Biochemist: The target is the acyl carrier protein of Rickettsia canadensis.

Target sequence: MEFKIMSTTDKIEQKVIEMVAEKLNKDKSIITTDSRFIEDLKADSLDTVELMMAIEVEYGIDIPDDEATKIKTVSDVIQYIKERQS

Starting minibinder sequence: SHAKRLLGRLREVFRKLRPKFEAFERRVLALMARGEEEAIREAAEEVHEELKEQVLEALADEDEEEVAELFRPYFRRYLRIFLDFNQ

Here is the predicted structure of the unmutated complex.
Amino acid sequence: MEFKIMSTTDKIEQKVIEMVAEKLNKDKSIITTDSRFIEDLKADSLDTVELMMAIEVEYGIDIPDDEATKIKTVSDVIQYIKERQS
Amino acid sequence: SHAKRLLGRLREVFRKLRPKFEAFERRVLALMARGEEEAIREAAEEVHEELKEQVLEALADEDEEEVAELFRPYFRRYLRIFLDFNQ
């Protein structure tokens, strides 16, 4: 009864962090939702676009170019996904 | 899924083409320093077609139209992110 059921947000967060680690070739343990792709994780422009397209495929969503330039952190990606799933 | 597989193949091609992306980026940065906005647009159009041709050659065993339609938004998005980062 005291088991905390893993929320949809927790599952999205976990999956996004896994994808970020894979695409940026980083240890998952250093990635937090506050992590900035460029400044903290040292992503370049190619890494960033690849990550965005992988997110689109994984979740079946569309990220228009002007939205992609606003996505700077792991939490930005998570929030974007949550807003398009319903 | 088919989309994930094709995206993965495109990623591998882009890894091999990174020197061409880097050369393009050096050209654009030099043009930005000179205020040559029209030349940046022309360079981007030229490189887009050159890279598309190389991607299509590298993935010649895939459907040409499908590869081209995946590459076009990839390059457009890449360019917007690159320009945004360097402004």

Structural biologist: Every structure and outcome we discuss is a computed prediction, and none comes from measurement.

Biochemist: The first mutant is F82N, in the binder's helix 3, where the phenylalanine rests against target S45. Would you keep it or drop it?

Structural biologist: Drop it; predicted binding suffers badly. No reliable bound arrangement emerges, so the asparagine's contacts are unknown. A small polar amide probably cannot replace the ring's broad packing surface.

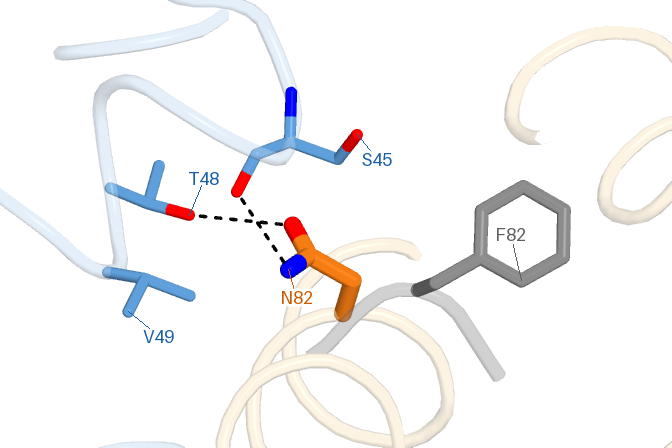
Binder mutation F82N near target S45, T48 and V49, with the old side chain gray, the new one orange and target residues blue. Here and below, any dashes link polar atoms that lie close in one sampled model; the text follows the consensus of the predictions, so the two can differ.

Biochemist: Binder F21, in helix 1, touches target L46. Binder R77, in helix 3, lies against target V49 and A68, forms salt bridges with E56 and D65, and hydrogen-bonds to the I63 backbone. Would F21D with R77F be a gain or a loss?

Structural biologist: A large predicted loss, and the binder cannot be placed with confidence. Putting a carboxylate beside a leucine on an acidic target could hurt, as could exchanging arginine for a rigid ring. The two effects cannot be separated here.

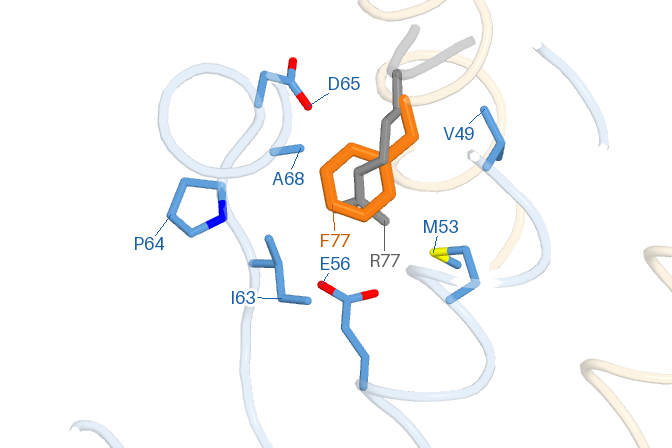
Binder mutation R77F among target V49, M53, E56, I63, D65 and A68.

Biochemist: Does R77Y alone, replacing that same salt-bridging arginine, make a better or a worse binder?

Structural biologist: A far worse binder in the prediction, again with no trustworthy placement. Tyrosine gives up the positive charge, and its stiff ring may fit this site too poorly to compensate.

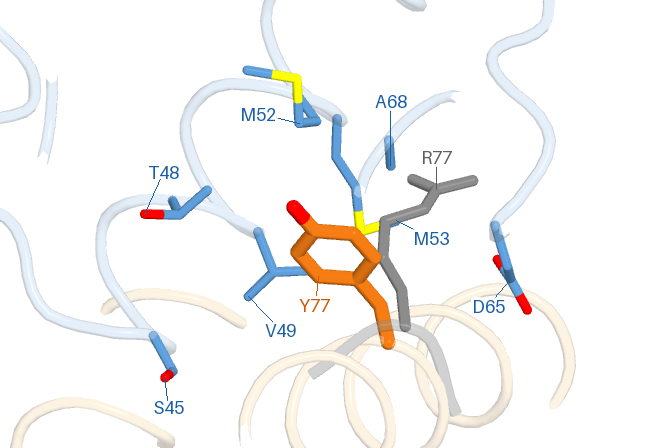
Binder mutation R77Y, laid onto the earlier design's pose, near target V49, M52, M53, D65 and A68.

Biochemist: Binder R11, in helix 1, packs against target E50 and forms a salt bridge with it, but also sits near the positive K23. What consequence does R11M have?

Structural biologist: Predicted binding becomes stronger, and this mutant is now the running best. Methionine still lies against E50. Removing the repulsion from K23 while preserving packing seems to be worth more than the salt bridge.

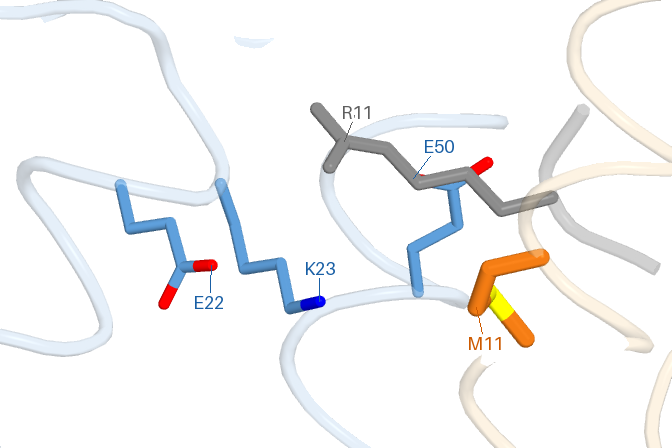
Binder mutation R11M beside target E22, K23 and E50.

Biochemist: With M11 carried forward, F82Y adds a hydroxyl to the binder ring that touches target S45. Does that leave binding unchanged?

Structural biologist: No, computed binding drops sharply. Tyrosine still meets S45, but binder Y78 and I81 both lose contact with target V49. The hydroxyl may disturb how this stretch of helix 3 settles on the target.

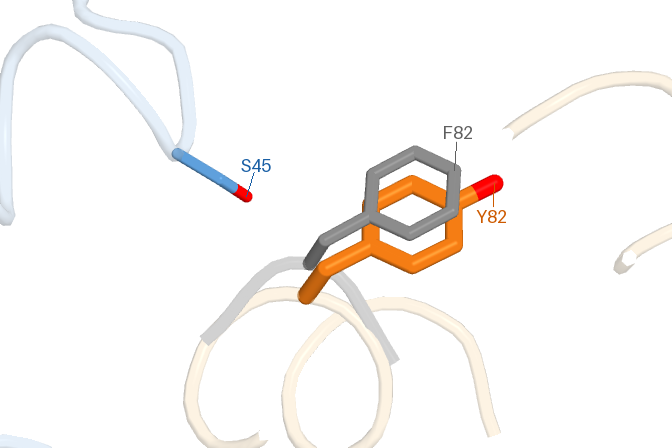
Binder mutation F82Y beside target S45.

Biochemist: Binder R18, in helix 1, forms salt bridges with target D44 and D47 and leans on L46. Should R18M bind worse than the running best?

Structural biologist: Yes, it is expected to bind worse. Methionine only grazes L46 and cannot pair with either aspartate. Binder L7 also loses target V57, and binder Y78 loses V49. The positive charge appears useful at this acidic patch.

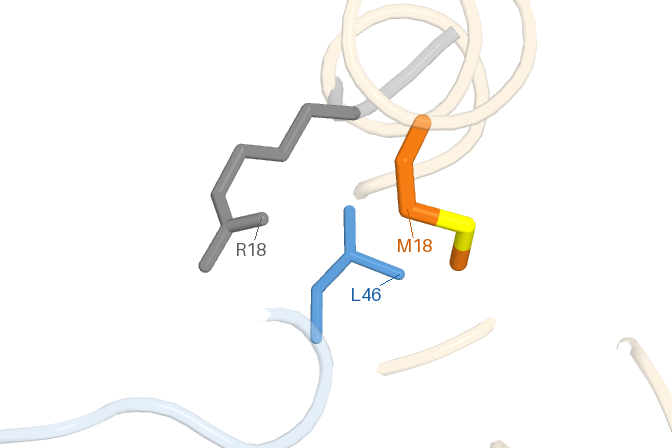
Binder mutation R18M near target L46, with the old binder laid onto the new pose.

Biochemist: R18W puts a larger side chain in place of that arginine beside target D44, L46 and D47. Keep it or drop it?

Structural biologist: Drop it; modelled binding suffers. Tryptophan does pack against L46, and binder R15 picks up a salt bridge to D47, but binder Y78 loses target V49. Apparently neither contact makes up for the two salt bridges of R18.

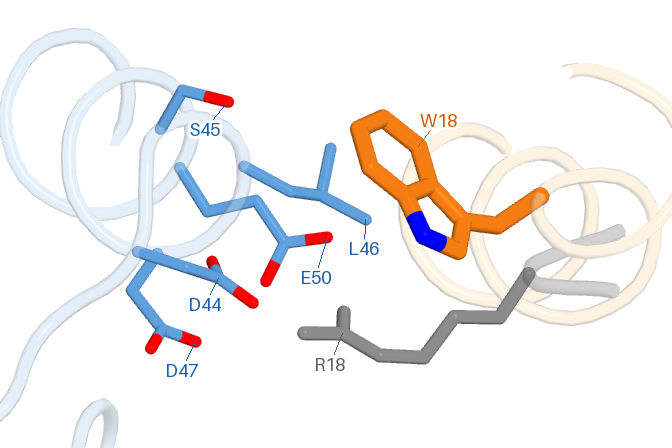
Binder mutation R18W near target D44, S45, L46, D47 and E50.

Biochemist: Binder Y78, in helix 3, covers target S45, L46 and V49. Would Y78M be a gain or a loss?

Structural biologist: A predicted loss. Methionine retains only L46, and binder E22 now sits near target D44, bringing two negative charges together. A broad ring probably spans this patch better than a narrow chain.

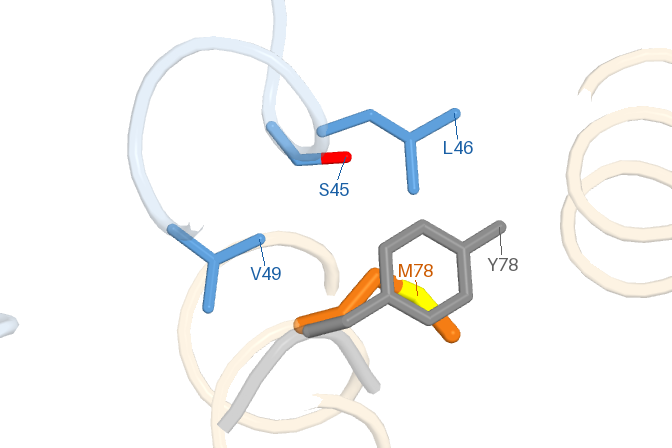
Binder mutation Y78M against target S45, L46 and V49.

Biochemist: Binder P73, in helix 3, has no consistent contact with the target. Does P73K give a better or a worse binder?

Structural biologist: A better one by prediction, so K73 joins M11 in the running best. Lysine forms a salt bridge with D62 in a target loop. Binder L10 gains target M53 and binder Y74 gains E56, while binder I81 loses V49. The charge pair likely helps, and removing proline may also suit the helix.

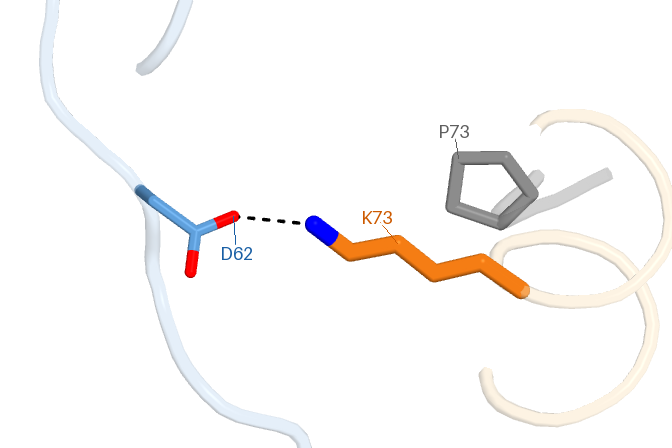
Binder mutation P73K beside target D62.

Biochemist: What consequence does K73G have, removing the binder side chain that pairs with target D62?

Structural biologist: Computed binding becomes weaker. Glycine makes no lasting contact, and among several shifts, binder L10 and M11 come away from target M53. The missing salt bridge is a likely cause, perhaps compounded by glycine's flexibility.

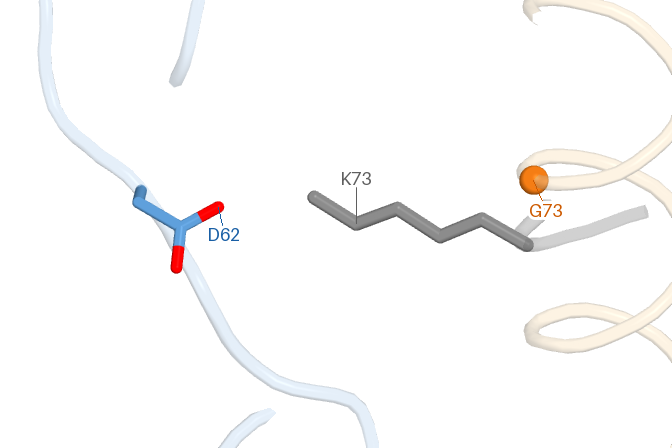
Binder mutation K73G beside target D62.

Biochemist: Binder L10, in helix 1, rests on target M53. Does L10W leave binding unchanged?

Structural biologist: No, predicted binding goes down. Tryptophan keeps M53, and binder F14 gains target V49 and M53. However, binder L7 loses M53, and binder R15 approaches the similarly charged target K23. The bulky ring may rearrange its neighbors at a net cost.

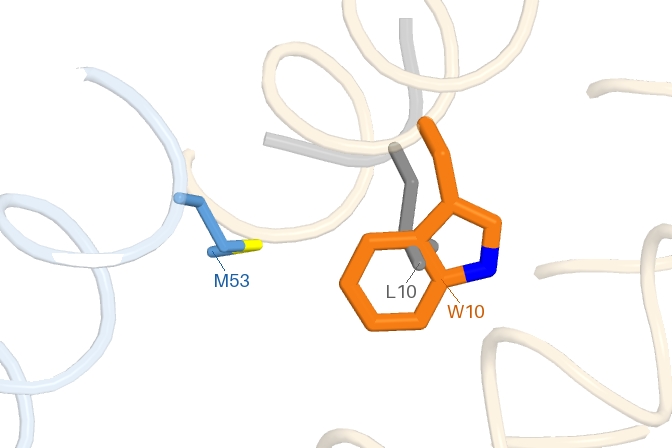
Binder mutation L10W against target M53.

Biochemist: K73S swaps the binder lysine paired with target D62 for a small polar residue. Should it bind worse than the running best?

Structural biologist: Yes, the prediction is worse. Serine finds no stable partner, and binder L10 and M11 again lose target M53, despite some new packing elsewhere. The resemblance to glycine suggests that lysine's reach and charge matter beyond simply replacing proline.

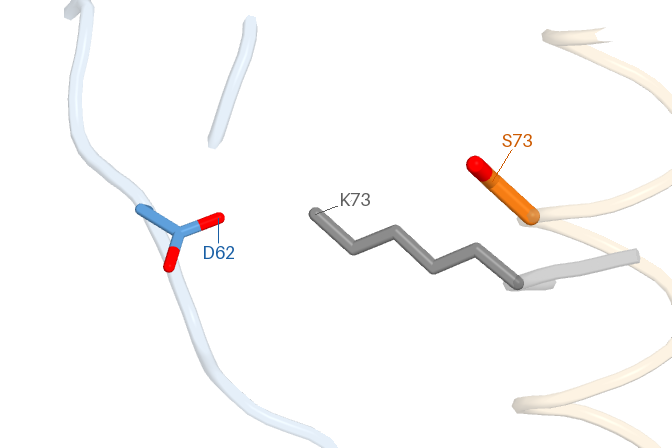
Binder mutation K73S beside target D62.

Biochemist: Binder F14, in helix 1, touches target L46. Would you keep F14Y or drop it?

Structural biologist: Drop it; binding is predicted to suffer. Tyrosine touches L46 too, so the contacts do not explain the result. One possibility is that its hydroxyl is partly buried without a partner.

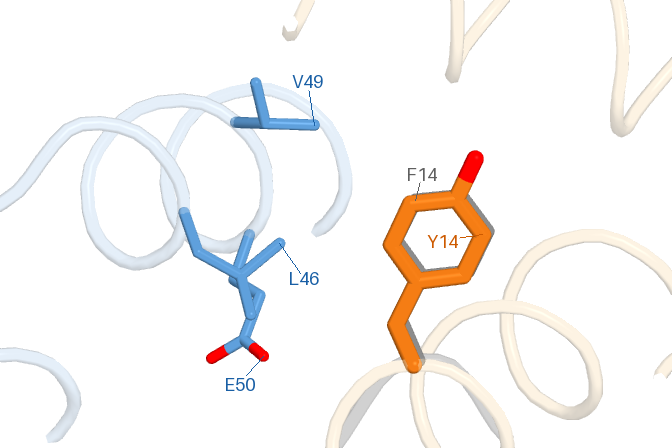
Binder mutation F14Y near target L46, V49 and E50.

Biochemist: Now F14M comes with R77M. In the running best, binder F14 touches target L46, while binder R77 pairs with target E56 and D65, packs against I63 and A68, and hydrogen-bonds to the I63 backbone. A gain or a loss?

Structural biologist: A large predicted gain, and both mutations enter the running best. Binder M14 meets target M53, and binder M77 nestles among target V49, M52, I63, D65 and A68. Binder K73 adds a salt bridge to target E56, and binder R15 adds one to E50, though it also nears K23. Flexible methionine may fit the largely nonpolar site around position 77 while lysine takes over E56, but neither mutation can be credited alone.

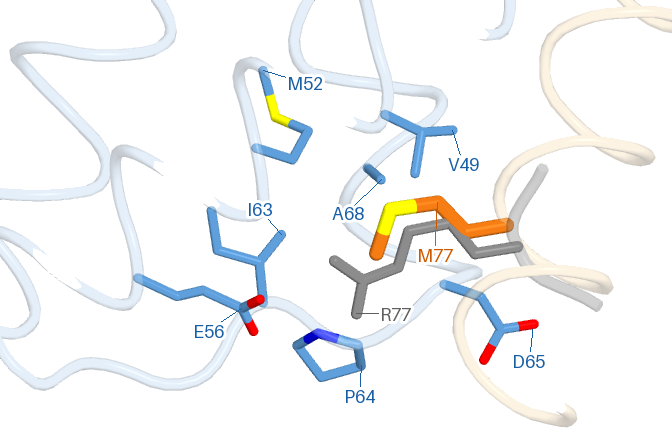
Binder mutation R77M among target V49, M52, E56, I63, D65 and A68.

Biochemist: In helix 3, binder R76 packs against target D65 and pairs with its charge, and binder Y78 covers target S45, L46 and V49. Does R76Y with Y78W make a better or a worse binder?

Structural biologist: Neither; predicted binding stays comparable, and the running best stands. Y76 only brushes D65, and W78 keeps S45 and L46 but not V49. New contacts, such as binder D84 against target T69, may offset the losses, or the two mutations may offset each other.

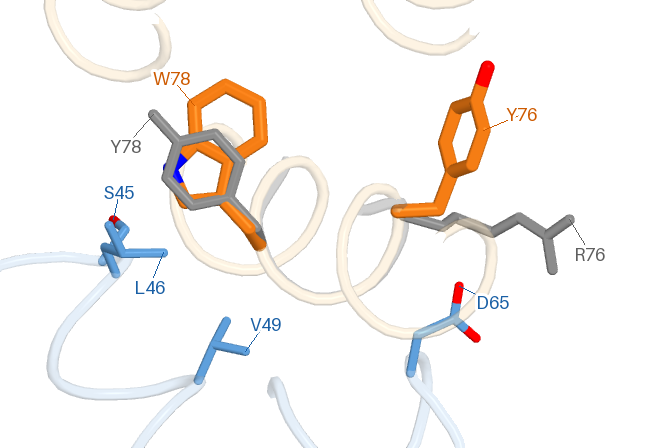
Binder mutations Y78W and R76Y near target S45, L46, V49 and D65.

Biochemist: Binder K73 now pairs with target E56 and D62 and hydrogen-bonds to the I63 backbone, while binder M77 sits among target V49, M52, I63, D65 and A68. What consequence does K73V with M77Y have?

Structural biologist: Modelled binding becomes much weaker. Valine scarcely reaches target M53. Tyrosine packs widely and hydrogen-bonds to the I63 backbone, yet binder L10 and M11 lose M53. Both the lost charge and the ring at 77 could contribute, in line with earlier mutants at these positions.

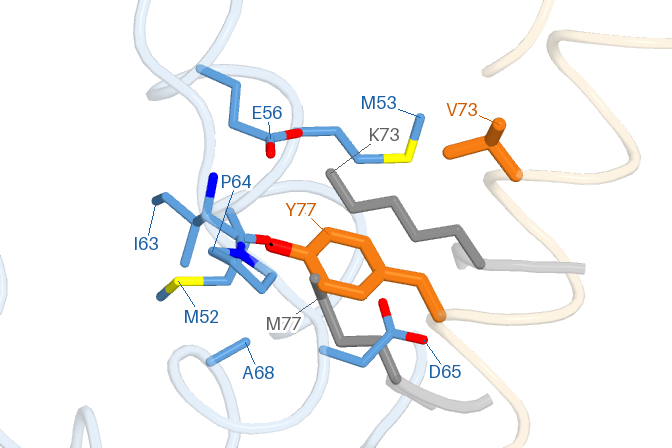
Binder mutations M77Y and K73V near target M52, M53, E56, I63, D65 and A68.

Biochemist: Binder R18 pairs with target D44 and D47, and both it and binder F21 touch target L46. Does R18G with F21Y leave binding unchanged?

Structural biologist: No, computed binding goes down. Tyrosine keeps L46, but glycine has no dependable contact, and contacts shift along helix 1. Losing the arginine is the likelier cause, given its other replacements, although F21Y is not seen on its own.

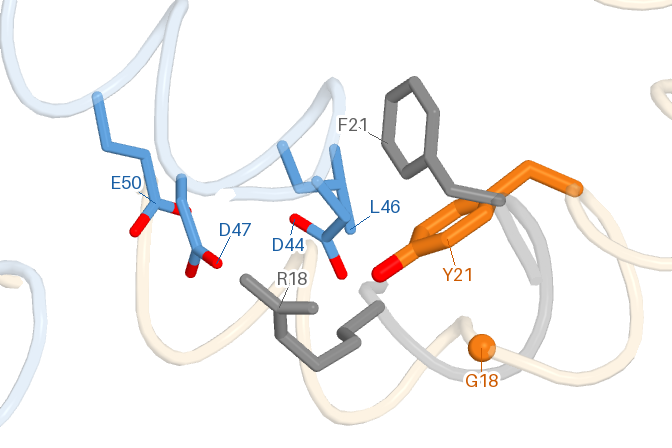
Binder mutations R18G and F21Y near target D44, L46, D47 and E50.

Biochemist: K73W replaces the binder lysine that engages target E56, D62 and the I63 backbone. Should it bind worse than the running best?

Structural biologist: Yes, it is expected to bind far worse. Tryptophan lies against target M53 and E56 and hydrogen-bonds to E56, but both salt bridges disappear, and binder L10 and M14 lose M53. Added bulk seems a poor substitute for positive charge here.

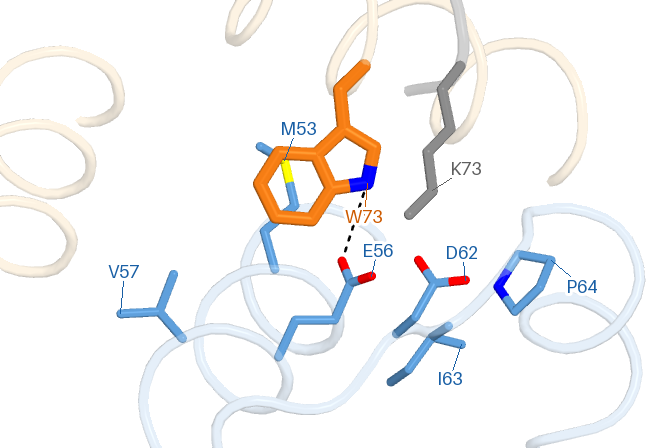
Binder mutation K73W near target M53, E56, V57, D62 and I63.

Biochemist: Which design comes out best overall?

Structural biologist: The one carrying R11M, F14M, P73K and R77M. It is predicted to bind far better than the starting design, with a confidently modelled interface.

Final sequence: SHAKRLLGRLMEVMRKLRPKFEAFERRVLALMARGEEEAIREAAEEVHEELKEQVLEALADEDEEEVAELFRKYFRMYLRIFLDFNQ

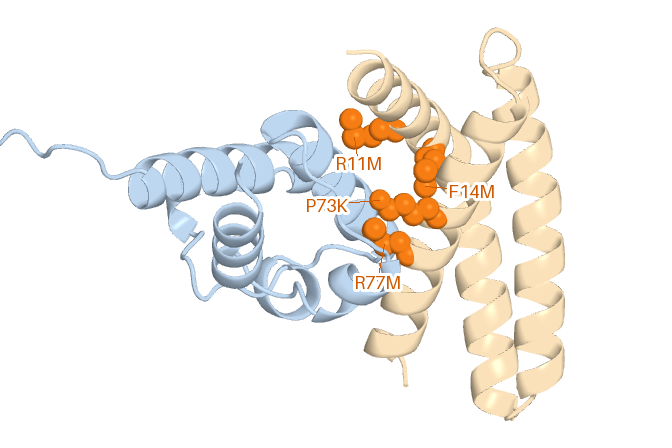
The whole final complex, with the target pale blue, the binder pale orange and the side chains that differ from the start as orange spheres.

Biochemist: So what does this target want from a binder?

Structural biologist: The predictions favor a nonpolar center flanked by well-placed positive charges, presented by helices 1 and 3. Binder L7, L10, M11, M14 and Y74 gather around target M53, while binder M77 reaches target V49, M52, I63 and A68. Flexible methionine is favored at 11 and, as a pair, at 14 and 77. Aromatic rings at binder 21, 78 and 82 cover the patch around target S45 and L46, with phenylalanine preferred at 82.

Among the charges, the predictions favor arginine at binder 18, facing target D44 and D47, and lysine at binder 73, facing target E56 and D62. Binder R76 and R80 also pair with target D65, and binder D84 with target K72, though no mutant isolates their value.

The changes to avoid in the binder, by these predictions, are uncharged residues at 18 or 73, aromatic rings at 77, tryptophan at 10, methionine at 78, asparagine at 82, and tyrosine at 14 or 82. Even on this acidic target, a salt bridge appears dispensable where the side chain also faces a like charge or could instead fill a nonpolar site.